# A nanobody against a DUF1795 protein

The target was a DUF1795 domain-containing protein from a Planctomycetaceae bacterium, possibly one domain of a longer chain. Its binding site comprised several strands and their adjoining loops, with a mixture of nonpolar, polar and charged residues.

Target sequence: MVATRSRKSVTRRTGAVVVSLVVLAAGCDSRPSAPALRDSAVYTNEDAGLKFLVPTGWTCSASAVLPSQIEREIVLAQWRMRTPVQGASVEILCFDKEQRFDLHRYHSGPSHGSKQWNSQTDPAEITINGNSATRLTYVAEISGTEMRKHVVCFRRGLRVFSFIGLFYDNDEKAEQQLQRALDSIQWQG

Starting nanobody sequence: QVQLVESGGGLVQAGGSLRLSCAASGIIVSSNVMAWYRQDPGKQRALVARINPHGKIKYDDSVKGRFTISRDNAKNTVHLQMNSLKPEDTAVYYCNANLIFEEVQYWGQGTQVTVSS

Computed backbone of the complex, before any changes:
């Protein structure tokens, strides 16, 4: 049994600016209106001031507290969905990096058996629940399987938080569930 | 807890046929990349055939038209039908599962295929 995982350098990209405004209803106490996620659990990380909705049927495979010092990176949480018709995952990485940290160079590097992830679209500047983020989208062929990787990155002070979604290229339901979960991301402060 | 158990190997004369089976437990074959590899003494394992969750298949050029990979989702089993066998097909054959989201692979113990001239 051999497993390999690699997180390596990222190549910088310049992005087109796309501004999306998501307005939450005042009396909802942080739960977005998302019919597909209506009964979903809420992930909360108090130290990061972070919450989002976890799609129903996704199983947590890793979780960590946010330490005061991070040497390179930390996986704050991971979830998996594995069914005969859907394969998807999301993970939250945190880095203590300089503001010039090259998101594209980092996220296009080796992972999940691919030596490089190819940009599917130009990087986009977006807004999620009042917070600026960068969206990066990638494709790779891994063992004959076309995979997509969607990354939404937030810069919070000297930290970068990356939400990394991975799914099969032609799995539109997994893509939709992941997108709705990413759109539910909220920050405090 | 994941197990891959190969069967169906053995000795066969050139021109003959064998059907290899890989029974899986602890994973779902339809949800993962499944493959057959071969290993010659002193060599790295080489891909023979691979099937992904969407039914996309790849064969090594040396076996195209002679070998067929398939899966039986109800029995959670992957097969390799080996026809028109040649002495050059003699090797240990391994079942492989690649769990992309977990970044892990599993291997069976292998089954010997020997093709006599």
């Amino acid at each position: 049994m051999v497993a390999t995982r690699s997180r390596k350098s990222v190549t910088r990209r310049t992005g087109a600016v796309v501004v999306s405004l998501v307005v939450l209803a005042a009396g909802c106490d942080s739960r977005p209106s998302a019919p597909a996620l209506r009964d979903s659990a809420v992930y909360t990380n108090e130290d990061a001031g972070l919450k989002f909705l976890v799609p129903t049927g996704w199983t947590c495979s890793a979780s960590a507290v946010l330490p005061s010092q991070i040497e390179r990176e930390i996986v704050l949480a991971q979830w998996r969905m594995r069914t005969p018709v859907q394969g998807a995952s999301v993970e939250i990485l945190c880095f203590d990096k300089e503001q010039r940290f090259d998101l594209h160079r980092y996220h296009s590097g080796p992972s999940h058996g691919s030596k490089q992830w190819n940009s599917q679209t130009d990087p986009a500047e977006i807004t999620i629940n009042g917070n600026s983020a960068t969206r990066l989208t990638y494709v790779a062929e891994i063992s004959g399987t076309e995979m997509r990787k969607h990354v939404v990155c937030f810069r919070r002070g000297l930290r970068v938080f990356s939400f990394i979604g991975l799914f099969y290229d032609n799995d539109e339901k997994a893509e939709q569930q992941l997108q709705r979960a990413l759109d539910s991301i909220q920050w405090q402060g | 807890q994941v197990q891959l158990v190969e069967s169906g190997g053995g000795l066969v004369q050139a021109g003959g046929s064998l059907r290899l089976s890989c029974a899986a437990s602890g994973i779902i074959v339809s949800s993962n990349v499944m493959a057959w590899y071969r290993q010659d003494p002193g060599k790295q394992r080489a891909l023979v055939a691979r099937i992904n969750p969407h039914g996309k298949i790849k064969y090594d050029d040396s076996v195209k038209g002679r070998f067929t990979i398939s899966r039986d989702n109800a029995k959670n089993t992957v097969h390799l039908q080996m026809n028109s066998l040649k002495p050059e097909d003699t090797a240990v054959y391994y079942c492989n599962a690649n769990l992309i989201f977990e970044e892990v692979q599993y291997w069976g113990q292998g089954t010997q295929v020997t093709v006599s001239s």

Numbering runs sequentially along each chain, without an antibody scheme. All structures and outcomes described here were predicted by computation, and none was checked by experiment.

In the starting model, the nanobody's CDR1 lay beside target T83, while CDR2 met target E141, S143, G144, Y168 and N170. CDR3 reached strand residues including target M147 and L166, as well as the loop residue H112. Every mutation was made in the binder, and each variant was compared with the parent sequence, meaning the best design up to that point.

## CDR3 and CDR2 along the strands and loops

I100P+E103D, in CDR3, was strongly disfavored by the calculation. In the parent, I100 had packed against target I142 and M147, and E103 had hydrogen-bonded to target H112. The variant could not be placed reliably. Proline restricts the backbone and aspartate has less reach than glutamate, so either mutation might have been responsible.

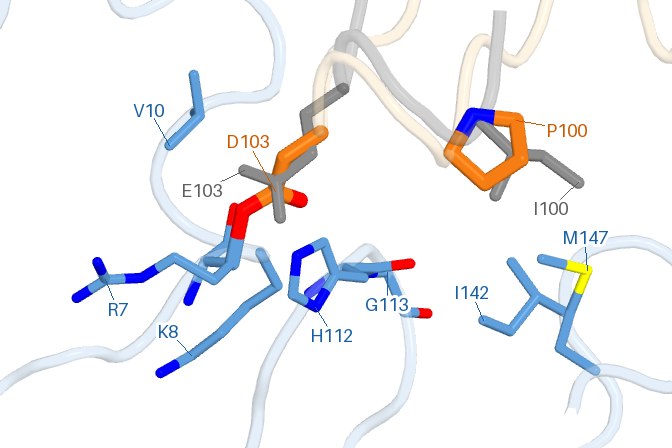
I100P+E103D near target H112, I142 and M147, with old side chains in gray, new ones in orange and target residues in blue. Dashes in these pictures mark polar contacts in a single prediction; some don't hold up in repeat predictions, and the text doesn't count them.

H54F, in CDR2, was superior by the score. The histidine had rested on target Y168 and hydrogen-bonded to target N170. Phenylalanine gave up that bond but packed against both residues and target V85, while binder E103 lost a hydrogen bond to target H112. A more hydrophobic ring probably suited the valine and tyrosine surface. This variant became the parent sequence.

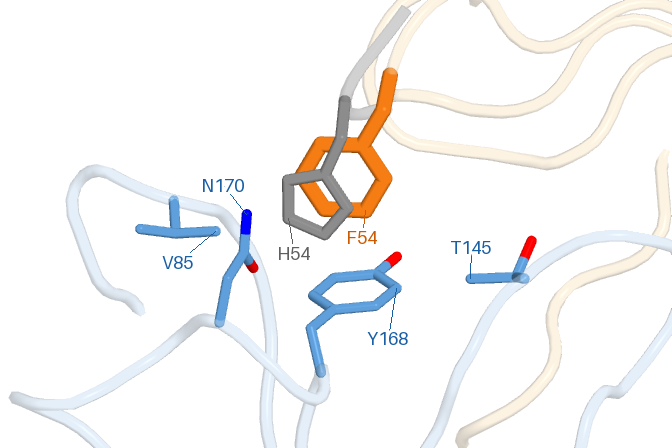
H54F beside target V85, Y168 and N170.

The calculation strongly disfavored F54K+I100L. No dependable pose emerged to replace the contacts of F54 around target Y168 and of I100 with target I142 and M147. Lysine exchanged a ring for a flexible, charged chain, and leucine moved the branch point of isoleucine; their effects could not be separated.

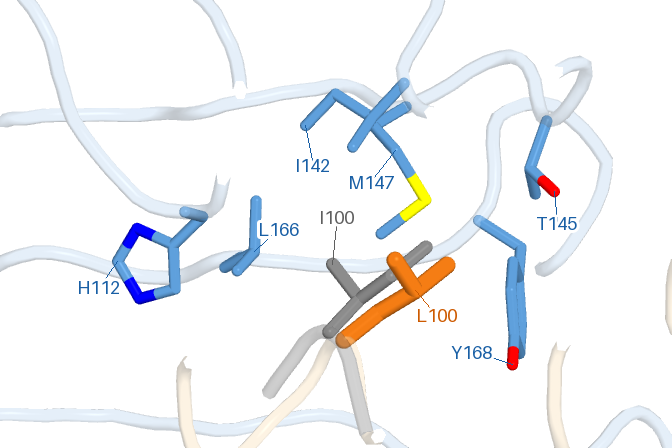
I100L near target I142, M147 and L166, with the variant overlaid on the parent's pose.

R50Y+F101I, spanning CDR2 and CDR3, was far inferior by the score. R50 had hydrogen-bonded to the backbone of target S143, whereas tyrosine bonded to that of target G144. F101 had lain against target G87, A88, S89, M147, L166, F167 and Y168, and isoleucine lost S89, M147 and F167 from this set. Binder N98 also lost its bond to target S143. Poorer filling of the strand surface was a plausible cause, although neither mutation was examined alone.

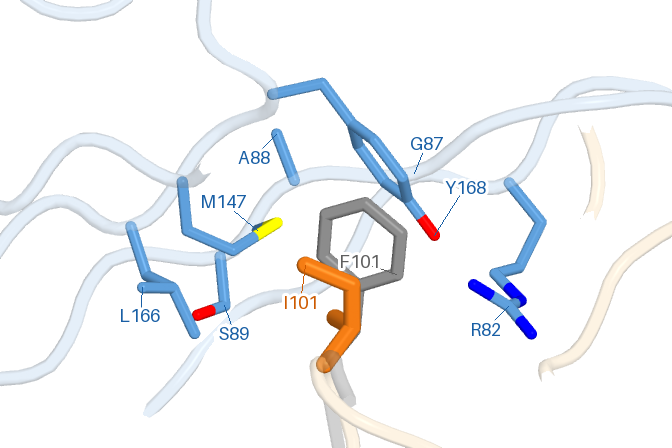
F101I among target G87, A88, M147, L166 and Y168, with the parent overlaid on the new pose.

## CDR1 beside the S143 loop

V33H was disfavored by the calculation. Like valine, histidine packed against target S143, and it added a hydrogen bond to target Y168. The binder also shifted, bringing its F54 against target T145. The larger side chain may have displaced the binder at a cost that the new bond did not repay.

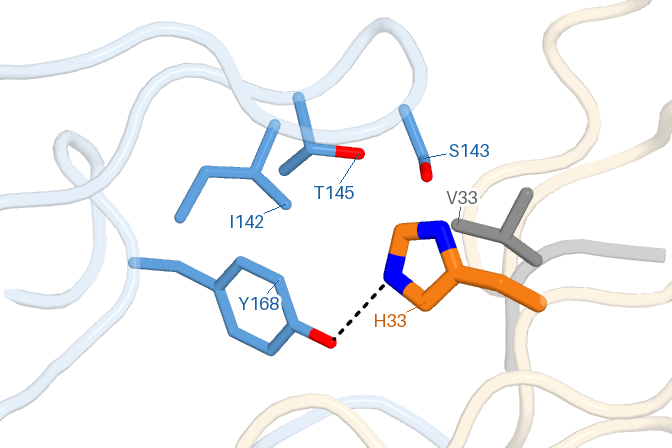
V33H near target S143, T145 and Y168.

## Aromatic side chains on the strand surface

I100Y+E103Y proved far inferior by the score, and its position on the target was uncertain. Bulky rings replaced both the isoleucine beside target I142 and M147 and the glutamate bonded to the backbone of target H112. Crowding or loss of that bond could have contributed.

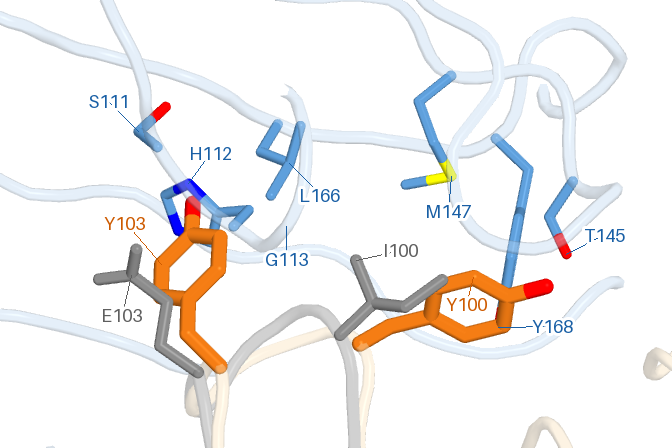
I100Y+E103Y near target H112, M147 and L166, with the variant overlaid on the parent's pose.

I100Y+F101G was also strongly disfavored, again without a credible pose. The parent had used both positions to cover target M147 and its neighbors. Glycine removed the ring at 101 and probably loosened the loop, and a ring placed one residue earlier apparently could not compensate.

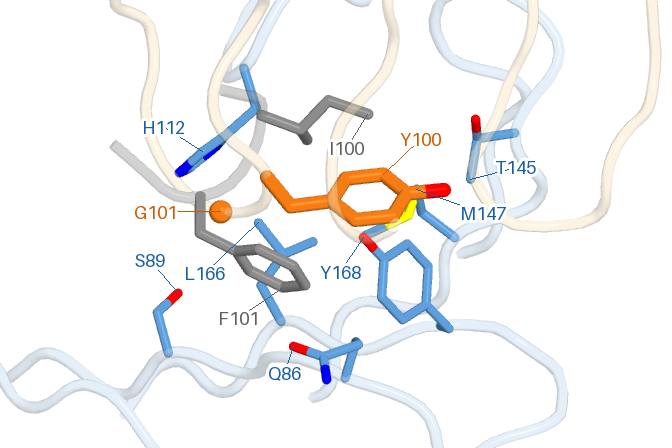
I100Y+F101G near target M147, L166 and Y168, with the variant overlaid on the parent's pose.

F101W alone was far inferior by the score. Tryptophan retained the partners of phenylalanine, reached target R80 and hydrogen-bonded to target S89. However, the pose moved, and binder V33 and R50 both lost contact with target S143. The larger ring seemed to fit only at the expense of interactions elsewhere, so added local contacts were a poor guide.

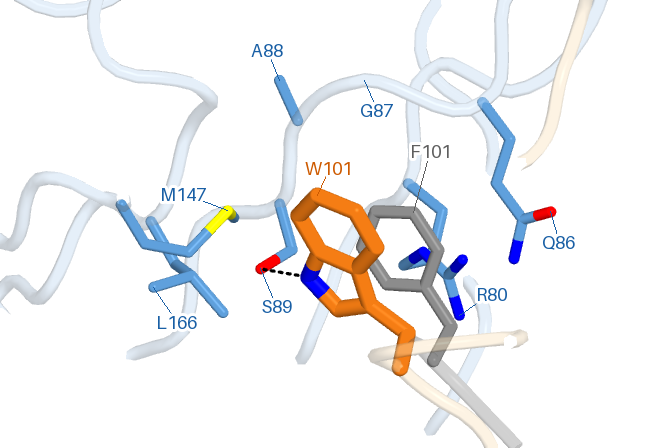
F101W among target R80, A88, S89, M147 and L166, with the parent overlaid on the new pose.

## The loops flanking the strands

The calculation heavily disfavored F54H+E103G. The restored histidine packed against target V85 and Y168 and bonded to the V85 backbone, but lacked phenylalanine's contact with target N170. Glycine lost the glutamate's bond to the backbone of target H112 and only grazed that residue. Because the earlier gap between histidine and phenylalanine had been more moderate, E103G probably added to the penalty.

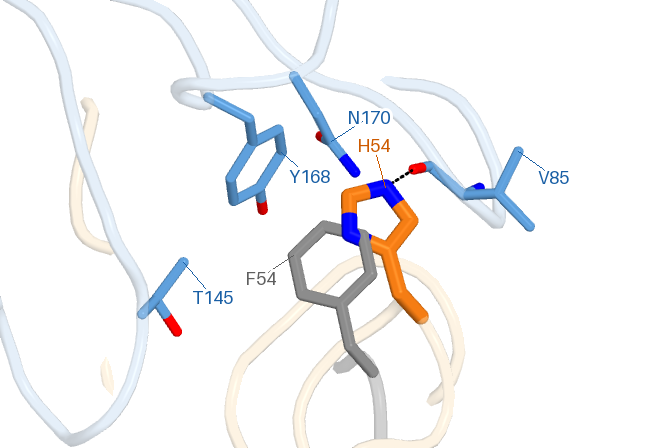
F54H beside target V85, Y168 and N170.

S31N+V33N, in CDR1, was inferior by a wide margin in the score. In this parent, S31 had hydrogen-bonded to target Q86; asparagine instead leaned on target P84. N33 kept valine's contact with target S143 and added a bond to target T145. The contacts did not readily explain so large a decline, though a polar residue at 33 had again fared poorly despite a new bond.

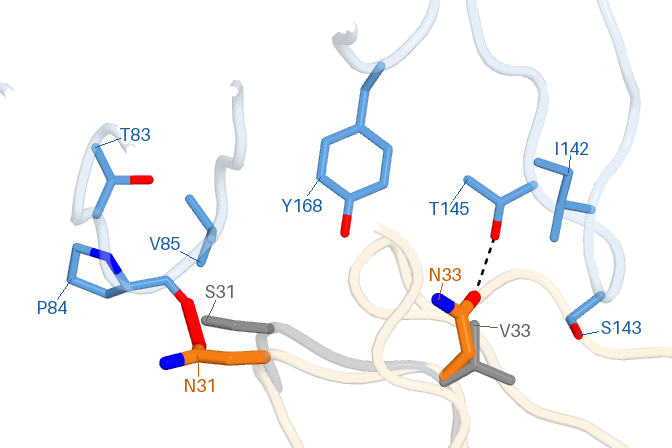
S31N+V33N near target P84, S143 and T145.

E103T by itself was strongly disfavored. Threonine still packed against target H112 but lost the hydrogen bond to its backbone. This suggested that touching the histidine was insufficient, and that glutamate's combination of length and hydrogen-bonding carboxylate mattered.

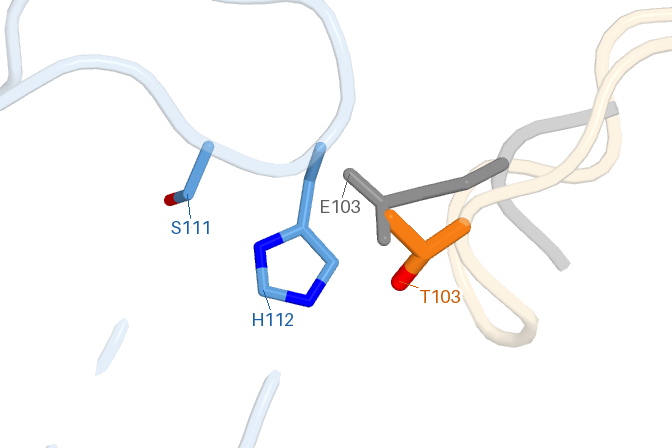
E103T beside target S111 and H112.

## CDR3 against the strands and their arginines

F101Y was far inferior by the score and yielded no trustworthy pose. It added only a hydroxyl to the ring that had packed among target A88, M147, L166 and Y168. That group may have lacked room or a polar partner. Together with the tryptophan result, this pointed to a closely fitted site for phenylalanine.

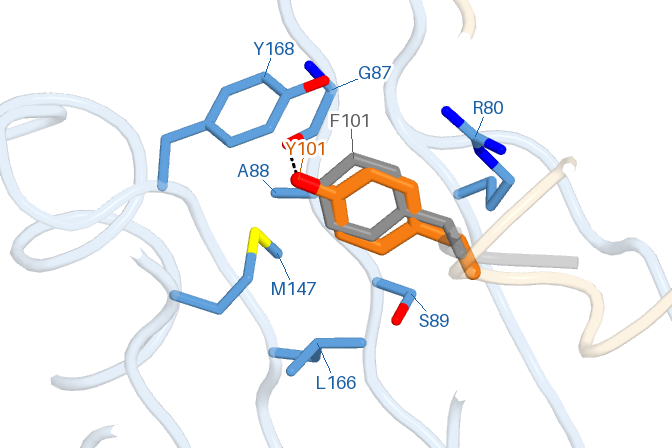
F101Y among target A88, M147, L166 and Y168.

The calculation strongly disfavored E102S, for which no arrangement could be modelled with assurance. The parent's glutamate had packed against target R80 and formed a salt bridge with it. Short, neutral serine could not supply that charge pairing, which probably helped to position CDR3.

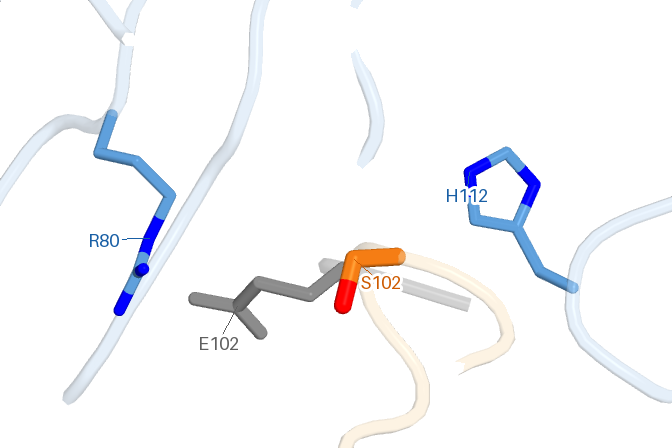
E102S near target R80 and H112, with the variant overlaid on the parent's pose.

## The P84 and S143 loops

S31T+P53L was neither favored nor disfavored to any clear degree. Threonine traded the serine's bond to target Q86 for packing on target P84. In CDR2, proline had only brushed target T145 and Y168, whereas leucine packed against Y168. Both positions seemed tolerant, unless opposing effects cancelled. The parent sequence was retained.

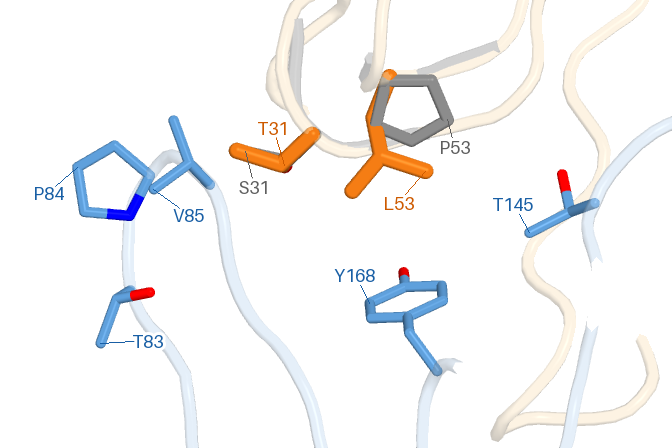
S31T+P53L near target P84, T145 and Y168, with the parent overlaid on the new pose.

S31Q+N98H was favored by the calculation. Glutamine replaced the bond to target Q86 with one to the backbone of target T83, against which it also packed. In CDR3, histidine preserved the asparagine's bond to target S143 and added one to the backbone of target H112. Bridging these target loops may have helped, but the gain belonged to the pair. Both mutations joined H54F in the parent sequence.

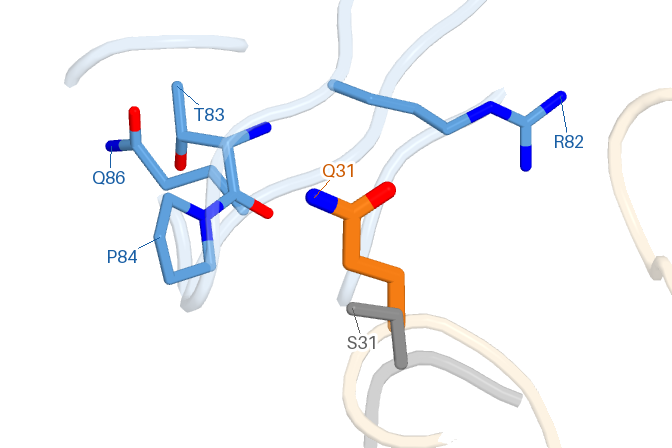
S31Q near target R82, T83, P84 and Q86.

S30V+Q31S was superior by the score to that new parent. Residue 30 made only marginal contact with target P84, whether serine or valine. The restored S31 left target T83, bonded through its backbone to target R82, and both packed against target P84 and bonded to its backbone. Elsewhere, binder F101 gained contact with target R82, E103 gained a bond to target H112, and E102 lost its salt bridge to target R80. A subtle reseating may have accounted for the improvement, with neither mutation isolated. This variant became the parent sequence.

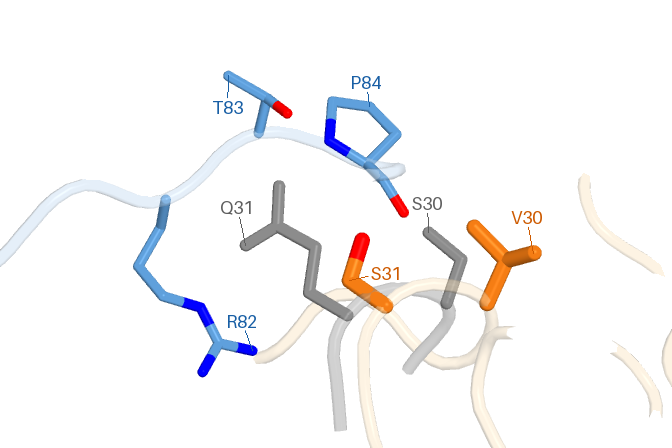
S30V+Q31S beside target R82, T83 and P84.

R50N+I100V was strongly disfavored by the calculation. Asparagine kept the arginine's bond to the backbone of target S143 but lost the accompanying packing. Valine reached only target M147, whereas isoleucine had also covered target I142 and T145. The pose shifted, and binder K58 gained a salt bridge to target E141 while N52 lost its bond to target G144. Shortening both side chains probably left this edge of the interface poorly supported.

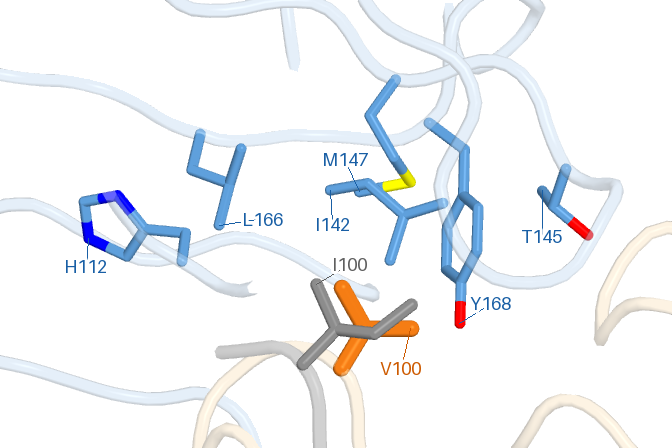
I100V near target I142, T145 and M147.

## What the target wants from a binder

The best design carried S30V+H54F+N98H, with serine restored at 31. It was far superior to the starting nanobody by the score, and its interface was predicted with confidence.

Final sequence: QVQLVESGGGLVQAGGSLRLSCAASGIIVVSNVMAWYRQDPGKQRALVARINPFGKIKYDDSVKGRFTISRDNAKNTVHLQMNSLKPEDTAVYYCNAHLIFEEVQYWGQGTQVTVSS

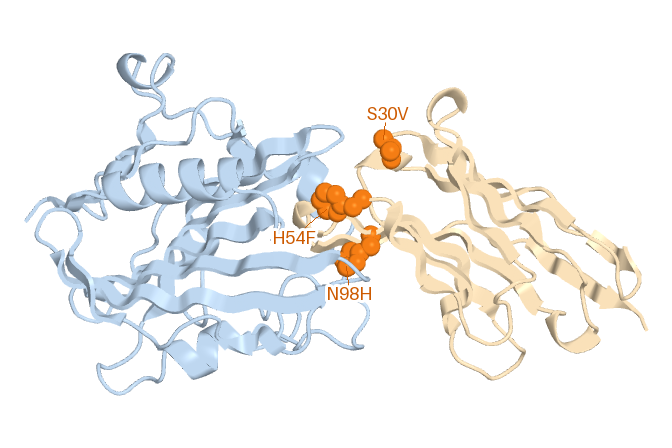
The final complex, with the target in pale blue, the binder in pale orange and side chains that differ from the start as orange spheres.

The predictions favored an interface centered on binder F101, lying against target G87, A88, M147, L166, F167 and Y168. Phenylalanine was preferred to both tyrosine and tryptophan there. Beside it, I100 covered target I142, T145 and M147. Every variant that replaced this isoleucine was strongly disfavored, although each carried a second mutation.

Around this nonpolar center, the calculation favored glutamate at binder 102, pairing with target R80 or, in the final model, R82. It also favored glutamate at 103, hydrogen-bonding to target H112, despite the like charge of nearby target E91. Short, neutral replacements at either position were heavily penalized.

At the periphery, the predictions favored phenylalanine over histidine at binder 54 against target Y168, and a compact valine at 33 against target S143. Binder R50 and H98 also engaged that serine, and K56 paired with target E141, though their individual contributions were not established. Positions 30, 31 and 53 appeared more accommodating. The changes to avoid, by these predictions, were those that altered the shape of the CDR3 center, removed its glutamates, or gained a local hydrogen bond while displacing the rest of the binder.